A minibinder against a bacterial DUF6484 domain-containing protein

The target was a bacterial DUF6484 domain-containing protein, or possibly one domain of it: MGSGLSDGLVIGTFIGRNKSGEPIVSLLDGIESRMVAARAATMLEASDFGTDVVVMFDGGDPDRPIILGRLLNPKPVPVEDVAVTLDGERLELSAEREIVLRCGKASITLTRTGKIILRGTYILSRSSGPNKIKGGSIQLN

The starting design was a 79-residue minibinder: DKKELKALIKAAKKLIKKLEKNDSIRLNHKLMAFFYFLMIYFNGDDDDISTFKMKVKKFTPKEKKEYFKELEKMEKKLQ

The predicted pose of the binder on its target:
Amino acid sequence: MGSGLSDGLVIGTFIGRNKSGEPIVSLLDGIESRMVAARAATMLEASDFGTDVVVMFDGGDPDRPIILGRLLNPKPVPVEDVAVTLDGERLELSAEREIVLRCGKASITLTRTGKIILRGTYILSRSSGPNKIKGGSIQLN
Amino acid sequence: DKKELKALIKAAKKLIKKLEKNDSIRLNHKLMAFFYFLMIYFNGDDDDISTFKMKVKKFTPKEKKEYFKELEKMEKKLQ
């Protein structure tokens, strides 16, 4: 432990903000910990409370930490190709190239070029109101 | 502010539940830091935070229940 605390990058925990609005980090050194007000070089939100952060000390001063970034959880499911938005009213799915919903032989594919492809051994489209199909052309069999 | 304190209290309560499954020293450290920060903040002494040092320990199940109750009291005070 120890030697990297003032001379390099350390890992702390973003705990909250004091009344002046300064982020508070908790730094663990063995079984001893201290809280210290920090400056941030990154955006920090209330949803980030309790996350680990990368900290460097201004001029090596242990009382002058700077938060450089959040330490992301390297879960086995990368989400860089998929974004999910939930706001209690709707679910939005987005991806840069393609979204595929698949269950066995059935799938719905949305592509970057604007294609919507339905595949299955059976497709039923039913509505109590109008069931409209419009396009530049329609091909059946 | 009041919205951020509510978020912090919720995070602390979730951490207590997580500790029931994974009682690591790192997670106990986070719980201790959350709880002491909140106690210092509500007592109006947040300028003294940097002088406050703690020894991290693993909380007993009784202590975790007591802290959960205290967090709920703090949450109700914020409405």

The site lay mostly on the target's strands, where I15, I24, M35 and the nearby loop residue F49 offered a hydrophobic surface bordered by R17, K19 and D52. The binder's second helix laid A33, F34 and F37 on this surface, while its first helix covered target F49. A short binder strand paired with the target backbone around I31 and S33.

All structures and binding outcomes described here were predicted by computation, and none came from an assay. Each variant was made from the best design so far, called the working design, and compared with it.

The first replacement was K55->L, in the binder's strand, where the lysine only grazed target I31 and E32. The result was a large predicted loss, and the variant could not be placed reliably on the target. Such slight contacts did not explain so large an effect.

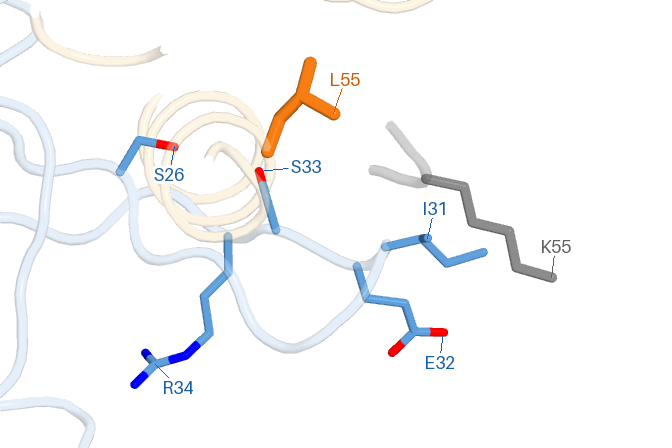
K55->L is laid onto the earlier pose near target I31, E32 and S33, with the old side chain gray, the new one orange and target residues blue. Dashes in these pictures mark polar contacts in a single prediction; the text follows the consensus of the predictions, so the two can differ.

In the binder's third helix, I49->M replaced an isoleucine that rested against target I24 and M35. Predicted binding was essentially unchanged, and the isoleucine stayed. Methionine kept the contact with I24 but not with M35, suggesting that the latter was dispensable at this position.

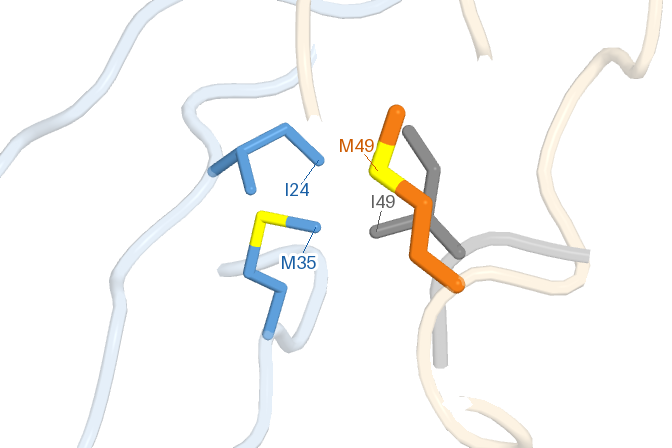
I49->M is shown with target I24 and M35.

A33->K put a long, charged side chain in the second helix, where alanine sat against target I15. It was computed to be strongly unfavorable, and no dependable binding arrangement emerged. Lysine probably lacked room there, and burying its charge against a hydrophobic surface would have been costly.

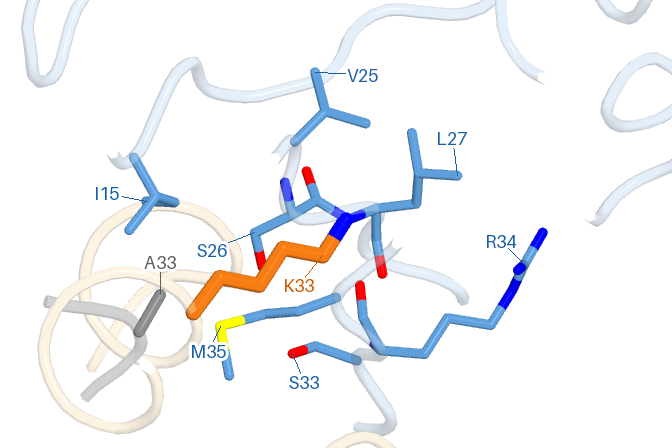
A33->K is superimposed on the earlier pose, near target I15, S26 and M35.

V56->W enlarged a residue just beyond the binder's strand, where valine touched target L28 and I31 and paired its backbone with that of I31. The replacement was predicted to destabilize the complex greatly, leaving the binder's position uncertain. The indole may have been too bulky to let the backbones meet.

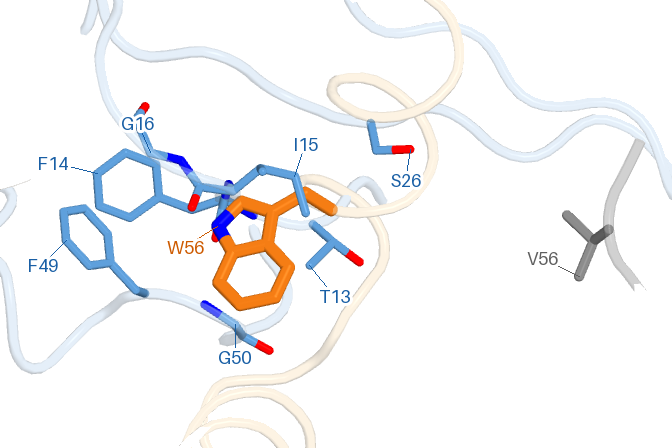
V56->W is overlaid on the earlier pose, with target T13, I15, S26 and F49 drawn.

In the first helix, L8->M exchanged a leucine lying against target F49 for a more flexible hydrophobic residue. The change was computed to be about neutral and was not kept. Methionine still met F49 and also reached target G16, which binder F37 ceased to touch, while binder E4 added packing against target R17. Either side chain seemed able to cover F49.

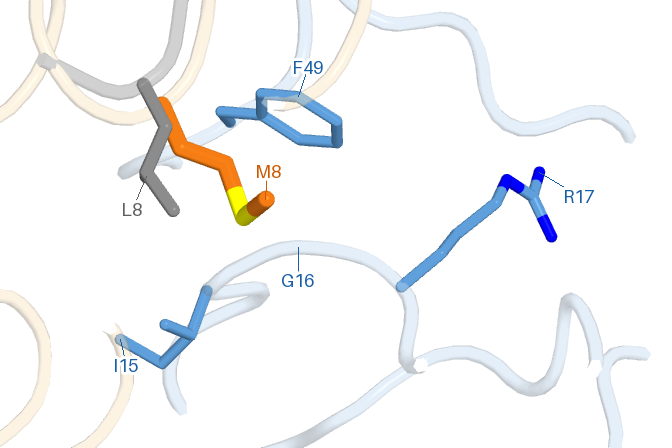
L8->M is shown beside target G16, R17 and F49.

F52->V shortened a binder loop residue that had only brushed target S33, R34 and M35. There was no appreciable predicted gain or loss, so phenylalanine remained. Valine settled against M35 and formed a backbone hydrogen bond with it, which suggested that this spot did not need an aromatic ring.

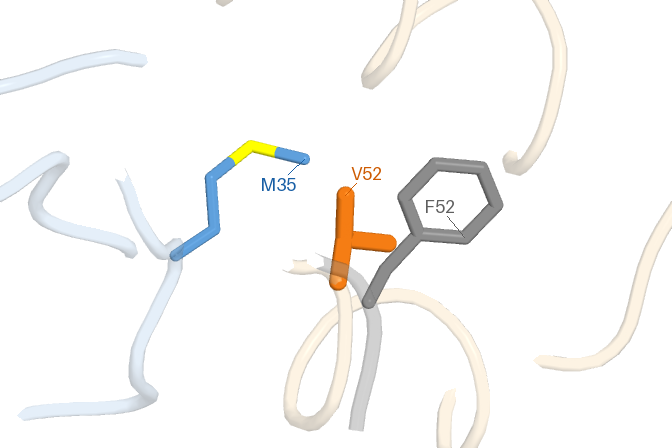
F52->V is shown at target M35, with the old binder laid onto the new pose.

H29->R changed a second-helix histidine that hydrogen-bonded to target S26 and S33 and leaned on S26 and L28. The predicted stability of the complex hardly moved, and the working design stayed as it was. Arginine retained only the L28 contact, and binder V56 lost its packing with target I31. The histidine's hydrogen bonds were apparently not essential with arginine in their place.

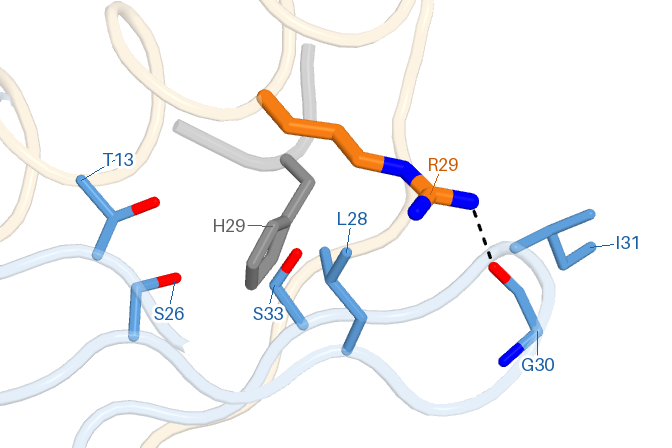
H29->R appears with target S26, L28, I31 and S33.

A7->E introduced an acidic residue into the first helix, where alanine touched target F49. This brought a predicted gain, and E7 entered the working design. Glutamate kept F49 and extended to target A46, while binder I49 picked up target N18. No salt bridge appeared for E7, so its longer reach was a likelier explanation than charge pairing.

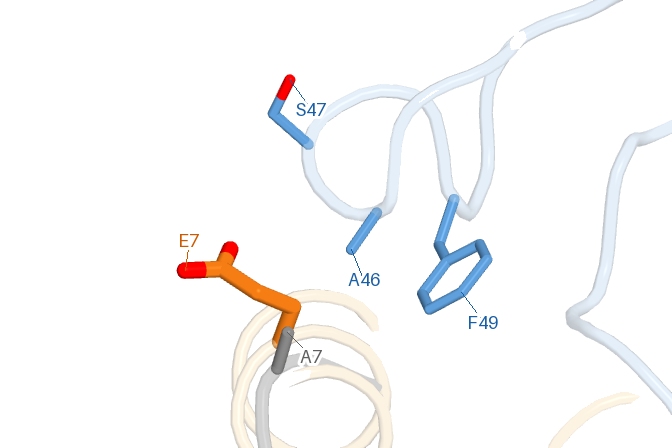
A7->E is shown against target A46, S47 and F49.

F37->W enlarged the second-helix ring that nestled among target I15, G16, R17, I24 and M35. It was computed to be unfavorable. Tryptophan held those contacts and added target N18, and binder D46 gained a salt bridge to target K19. However, backbone-mediated hydrogen bonds from binder Y41 and G44 to K19, and from D46 to target S20, disappeared. The larger ring probably disturbed the fit against that target loop.

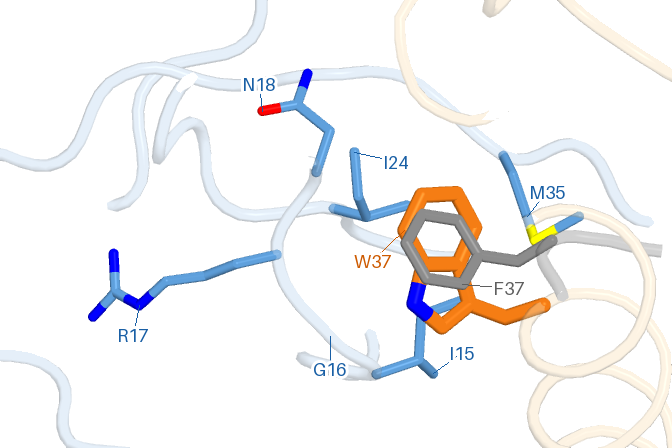
F37->W is shown among target I15, G16, R17, N18, I24 and M35.

About a turn back along the helix, F34->L removed a ring that contacted target I15, F49 and G50. A predicted loss followed, with no trustworthy model of the bound state. Leucine was still hydrophobic, but it may have lacked the breadth to span this patch.

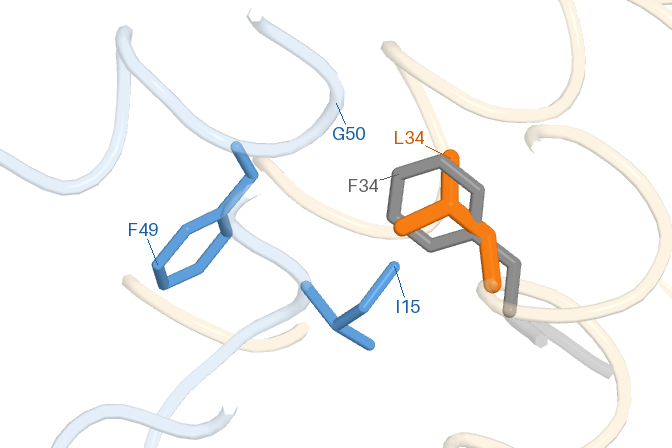
F34->L is shown with target I15, F49 and G50.

F34->M put a flexible chain in place of the same ring on target I15, F49 and G50. It was predicted to destabilize the complex. Methionine touched only G50, binder F37 lost target M35, and hydrogen bonds from binder G44 and D46 to target K19 and S20, respectively, were lost. Together with the leucine result, this pointed to a need for the ring's size and flat shape.

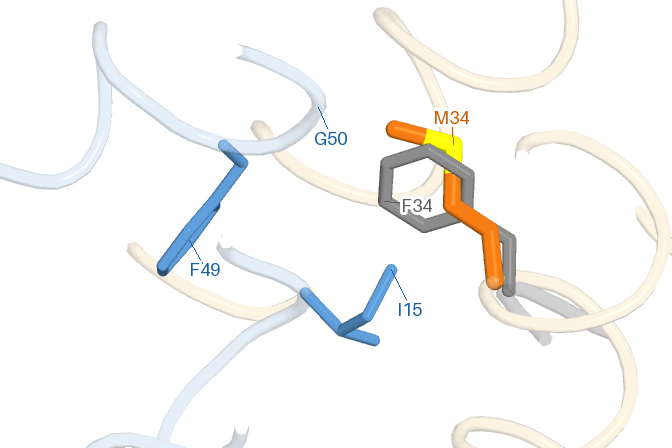
F34->M is drawn beside target I15, F49 and G50.

K30->Y replaced a second-helix lysine that lay along target T13 and formed a salt bridge with target D52. The predicted loss was large, and the variant's placement was unresolved. Tyrosine could not supply a positive charge for the aspartate, and its rigid ring may also have fitted poorly.

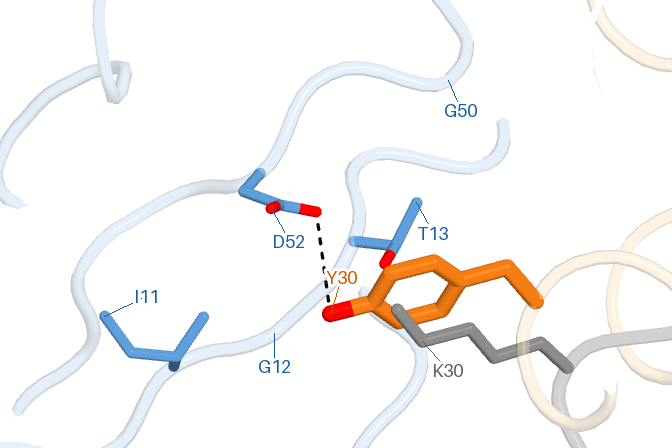
K30->Y is shown near target T13, G50 and D52.

Y36->L and V56->M were made together. The binder's tyrosine had no persistent target contact, while the valine touched target I31 and shared a backbone hydrogen bond with it. The pair was computed to be strongly unfavorable and gave no reliable complex. A preference for compact valine at position 56 would fit both this and the earlier tryptophan result, but the effect of Y36->L could not be separated out.

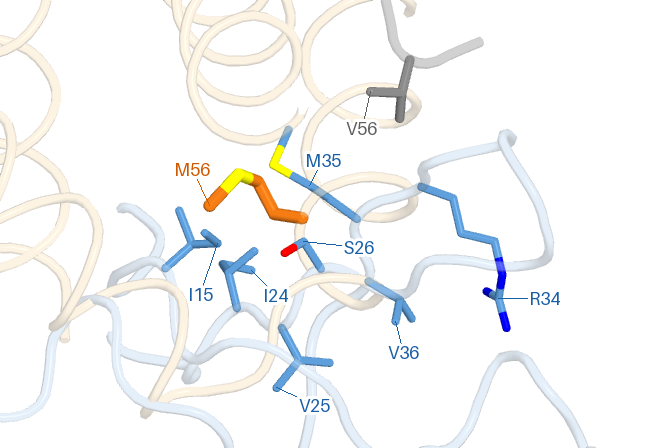
V56->M is laid onto the earlier pose, with target I24, S26, R34 and M35 drawn.

Another variant combined I25->N and H29->V in the second helix. The isoleucine had no lasting contact with the target, whereas the histidine engaged target S26, L28 and S33. The outcome was a predicted loss, with the new contacts uncertain. Valine might have been too short to reach L28 as histidine and arginine had, and both new residues tend to favor helices less, but neither replacement was tested alone.

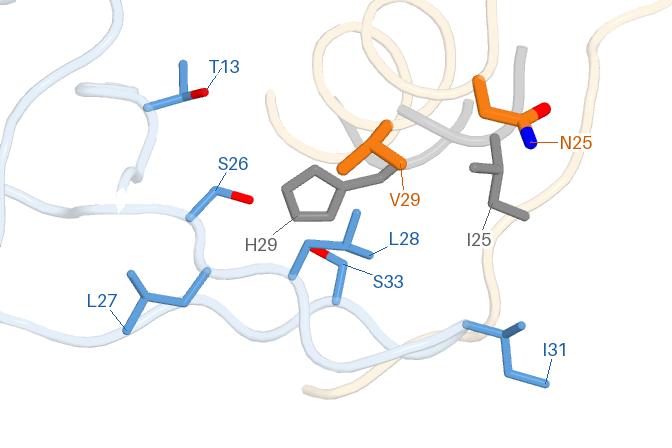
H29->V and I25->N are shown with target S26, L28, I31 and S33.

F37->A cut back to a methyl group the binder ring that lay on target I15, G16, R17, I24 and M35. This was predicted to destabilize the complex severely, and no convincing docked arrangement remained. Alanine presumably left the hydrophobic middle of the site uncovered.

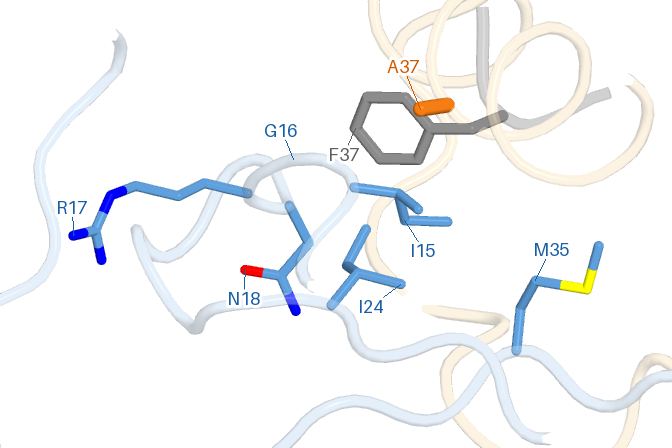
F37->A is shown amid target I15, R17, I24 and M35.

L8->A shortened the first-helix leucine that contacted target F49. It produced a large predicted loss, and the binder's orientation became doubtful. Since methionine had been tolerated, the position seemed to need hydrophobic bulk, whether to cover F49 or to support the binder's own helices.

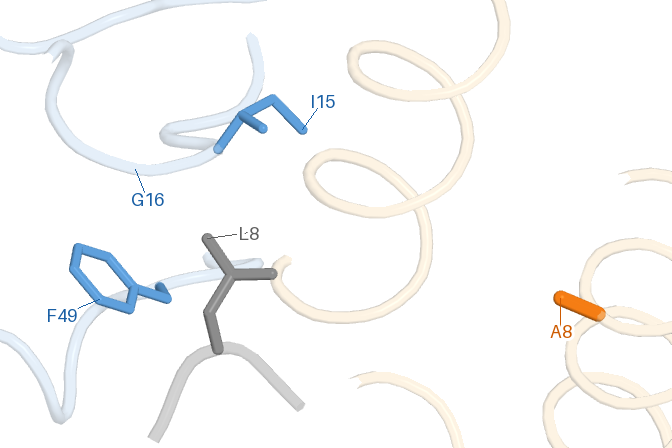
L8->A is superimposed on the earlier pose beside target I15, G16 and F49.

F37->Y added a hydroxyl to the binder ring seated between target I15, G16, R17, I24 and M35. The replacement was computed to be unfavorable. Tyrosine hydrogen-bonded to the backbone of R17 but gave up I24 and M35. Binder Y36 picked up M35, while binder Y41 and G44 lost their hold on target K19. As with tryptophan, a new contact seemed to come at the expense of the fit at the neighboring loop.

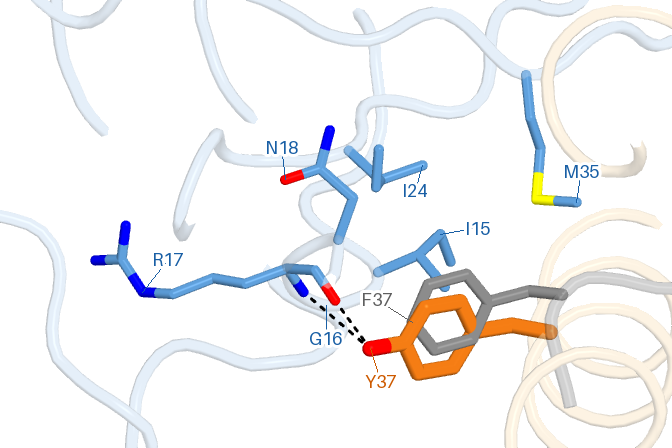
F37->Y appears with target I15, G16, R17, I24 and M35.

In the binder's strand, M54->F replaced a methionine whose steady contact in the working design was a backbone hydrogen bond with target S33. The predicted gain was large, and F54 was carried forward alongside E7. Phenylalanine kept that bond and packed against target S33 and M35. Binder F52 traded its packing on M35 for a backbone hydrogen bond, and binder K55 met target E32. The ring probably helped seat the strand along the target's edge, outweighing the lost contact between binder I49 and target M35 and the approach of binder D46 to the like-charged target E22.

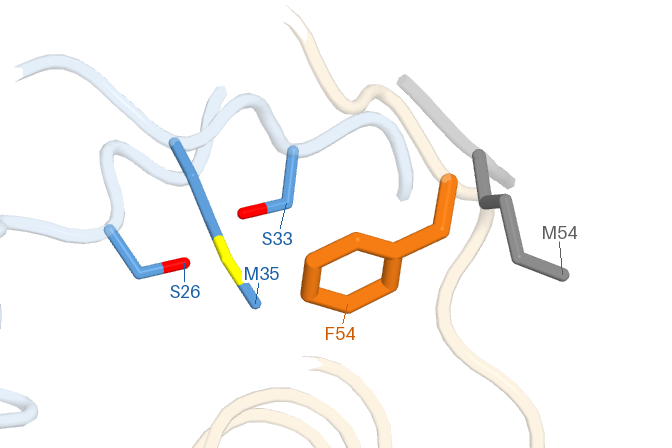
M54->F is shown with target S26, S33 and M35.

I40->L and M74->F changed residues in the binder's second and fourth helices, neither of which consistently touched the target. Together they were predicted to stabilize the complex, and both joined the working design. L40 only skimmed target M35, and F74 made no steady target contact. Binder F52 regained packing on M35 as binder F37 and F54 lost it. These contacts did not explain the gain. Better packing within the binder was possible, but neither replacement could be credited alone.

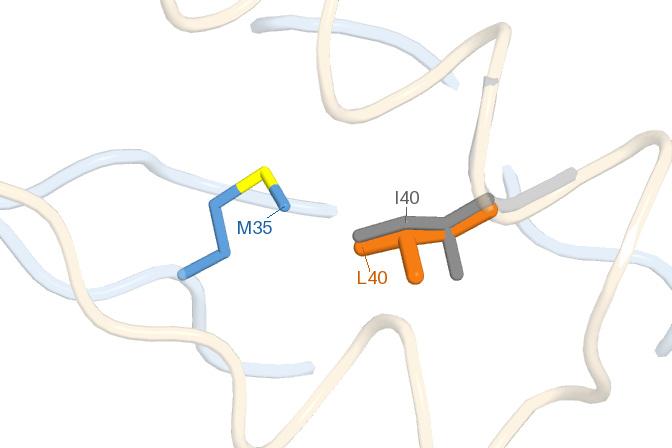
I40->L is shown next to target M35.

The best design overall carried A7->E, I40->L, M54->F and M74->F, a large predicted gain over the start: DKKELKELIKAAKKLIKKLEKNDSIRLNHKLMAFFYFLMLYFNGDDDDISTFKFKVKKFTPKEKKEYFKELEKFEKKLQ

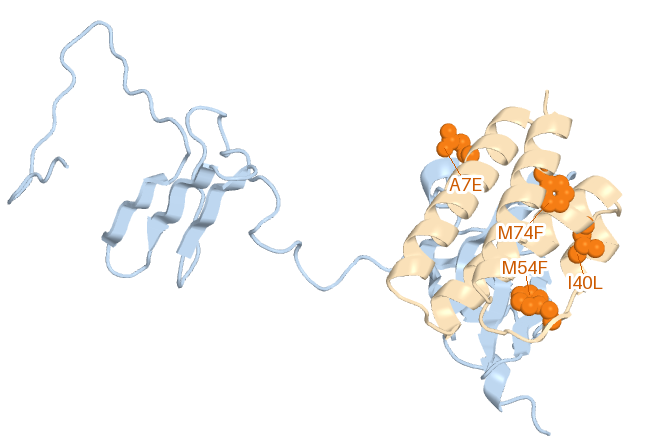
The whole final complex is shown with the target pale blue, the binder pale orange and the side chains that differ from the start as orange spheres.

For this target, the predictions favored a closely fitted helix over the hydrophobic patch, with small A33 against target I15, F34 spanning target I15, F49 and G50, and F37 between target I24 and the stretch from I15 to N18. Around that core they favored a positive K30 facing target D52, a sizable hydrophobic residue at binder position 8 over target F49, and glutamate at position 7 reaching target A46. Along the target's edge from I31 to M35, they favored backbone pairing supported by an aromatic residue at binder position 54, with K55 and compact V56 retained. Binder L40 and F74 were favored as a pair, while arginine at 29, methionine at 49 and valine at 52 were tolerated without benefit.

The predictions argued against a long, charged residue at binder position 33, tyrosine at 30, leucine at 55, a bulky ring at 56, and smaller side chains at 8, 34 or 37. They also argued against enlarging F37, where an added contact came with lost hydrogen bonds to the target's K19 loop.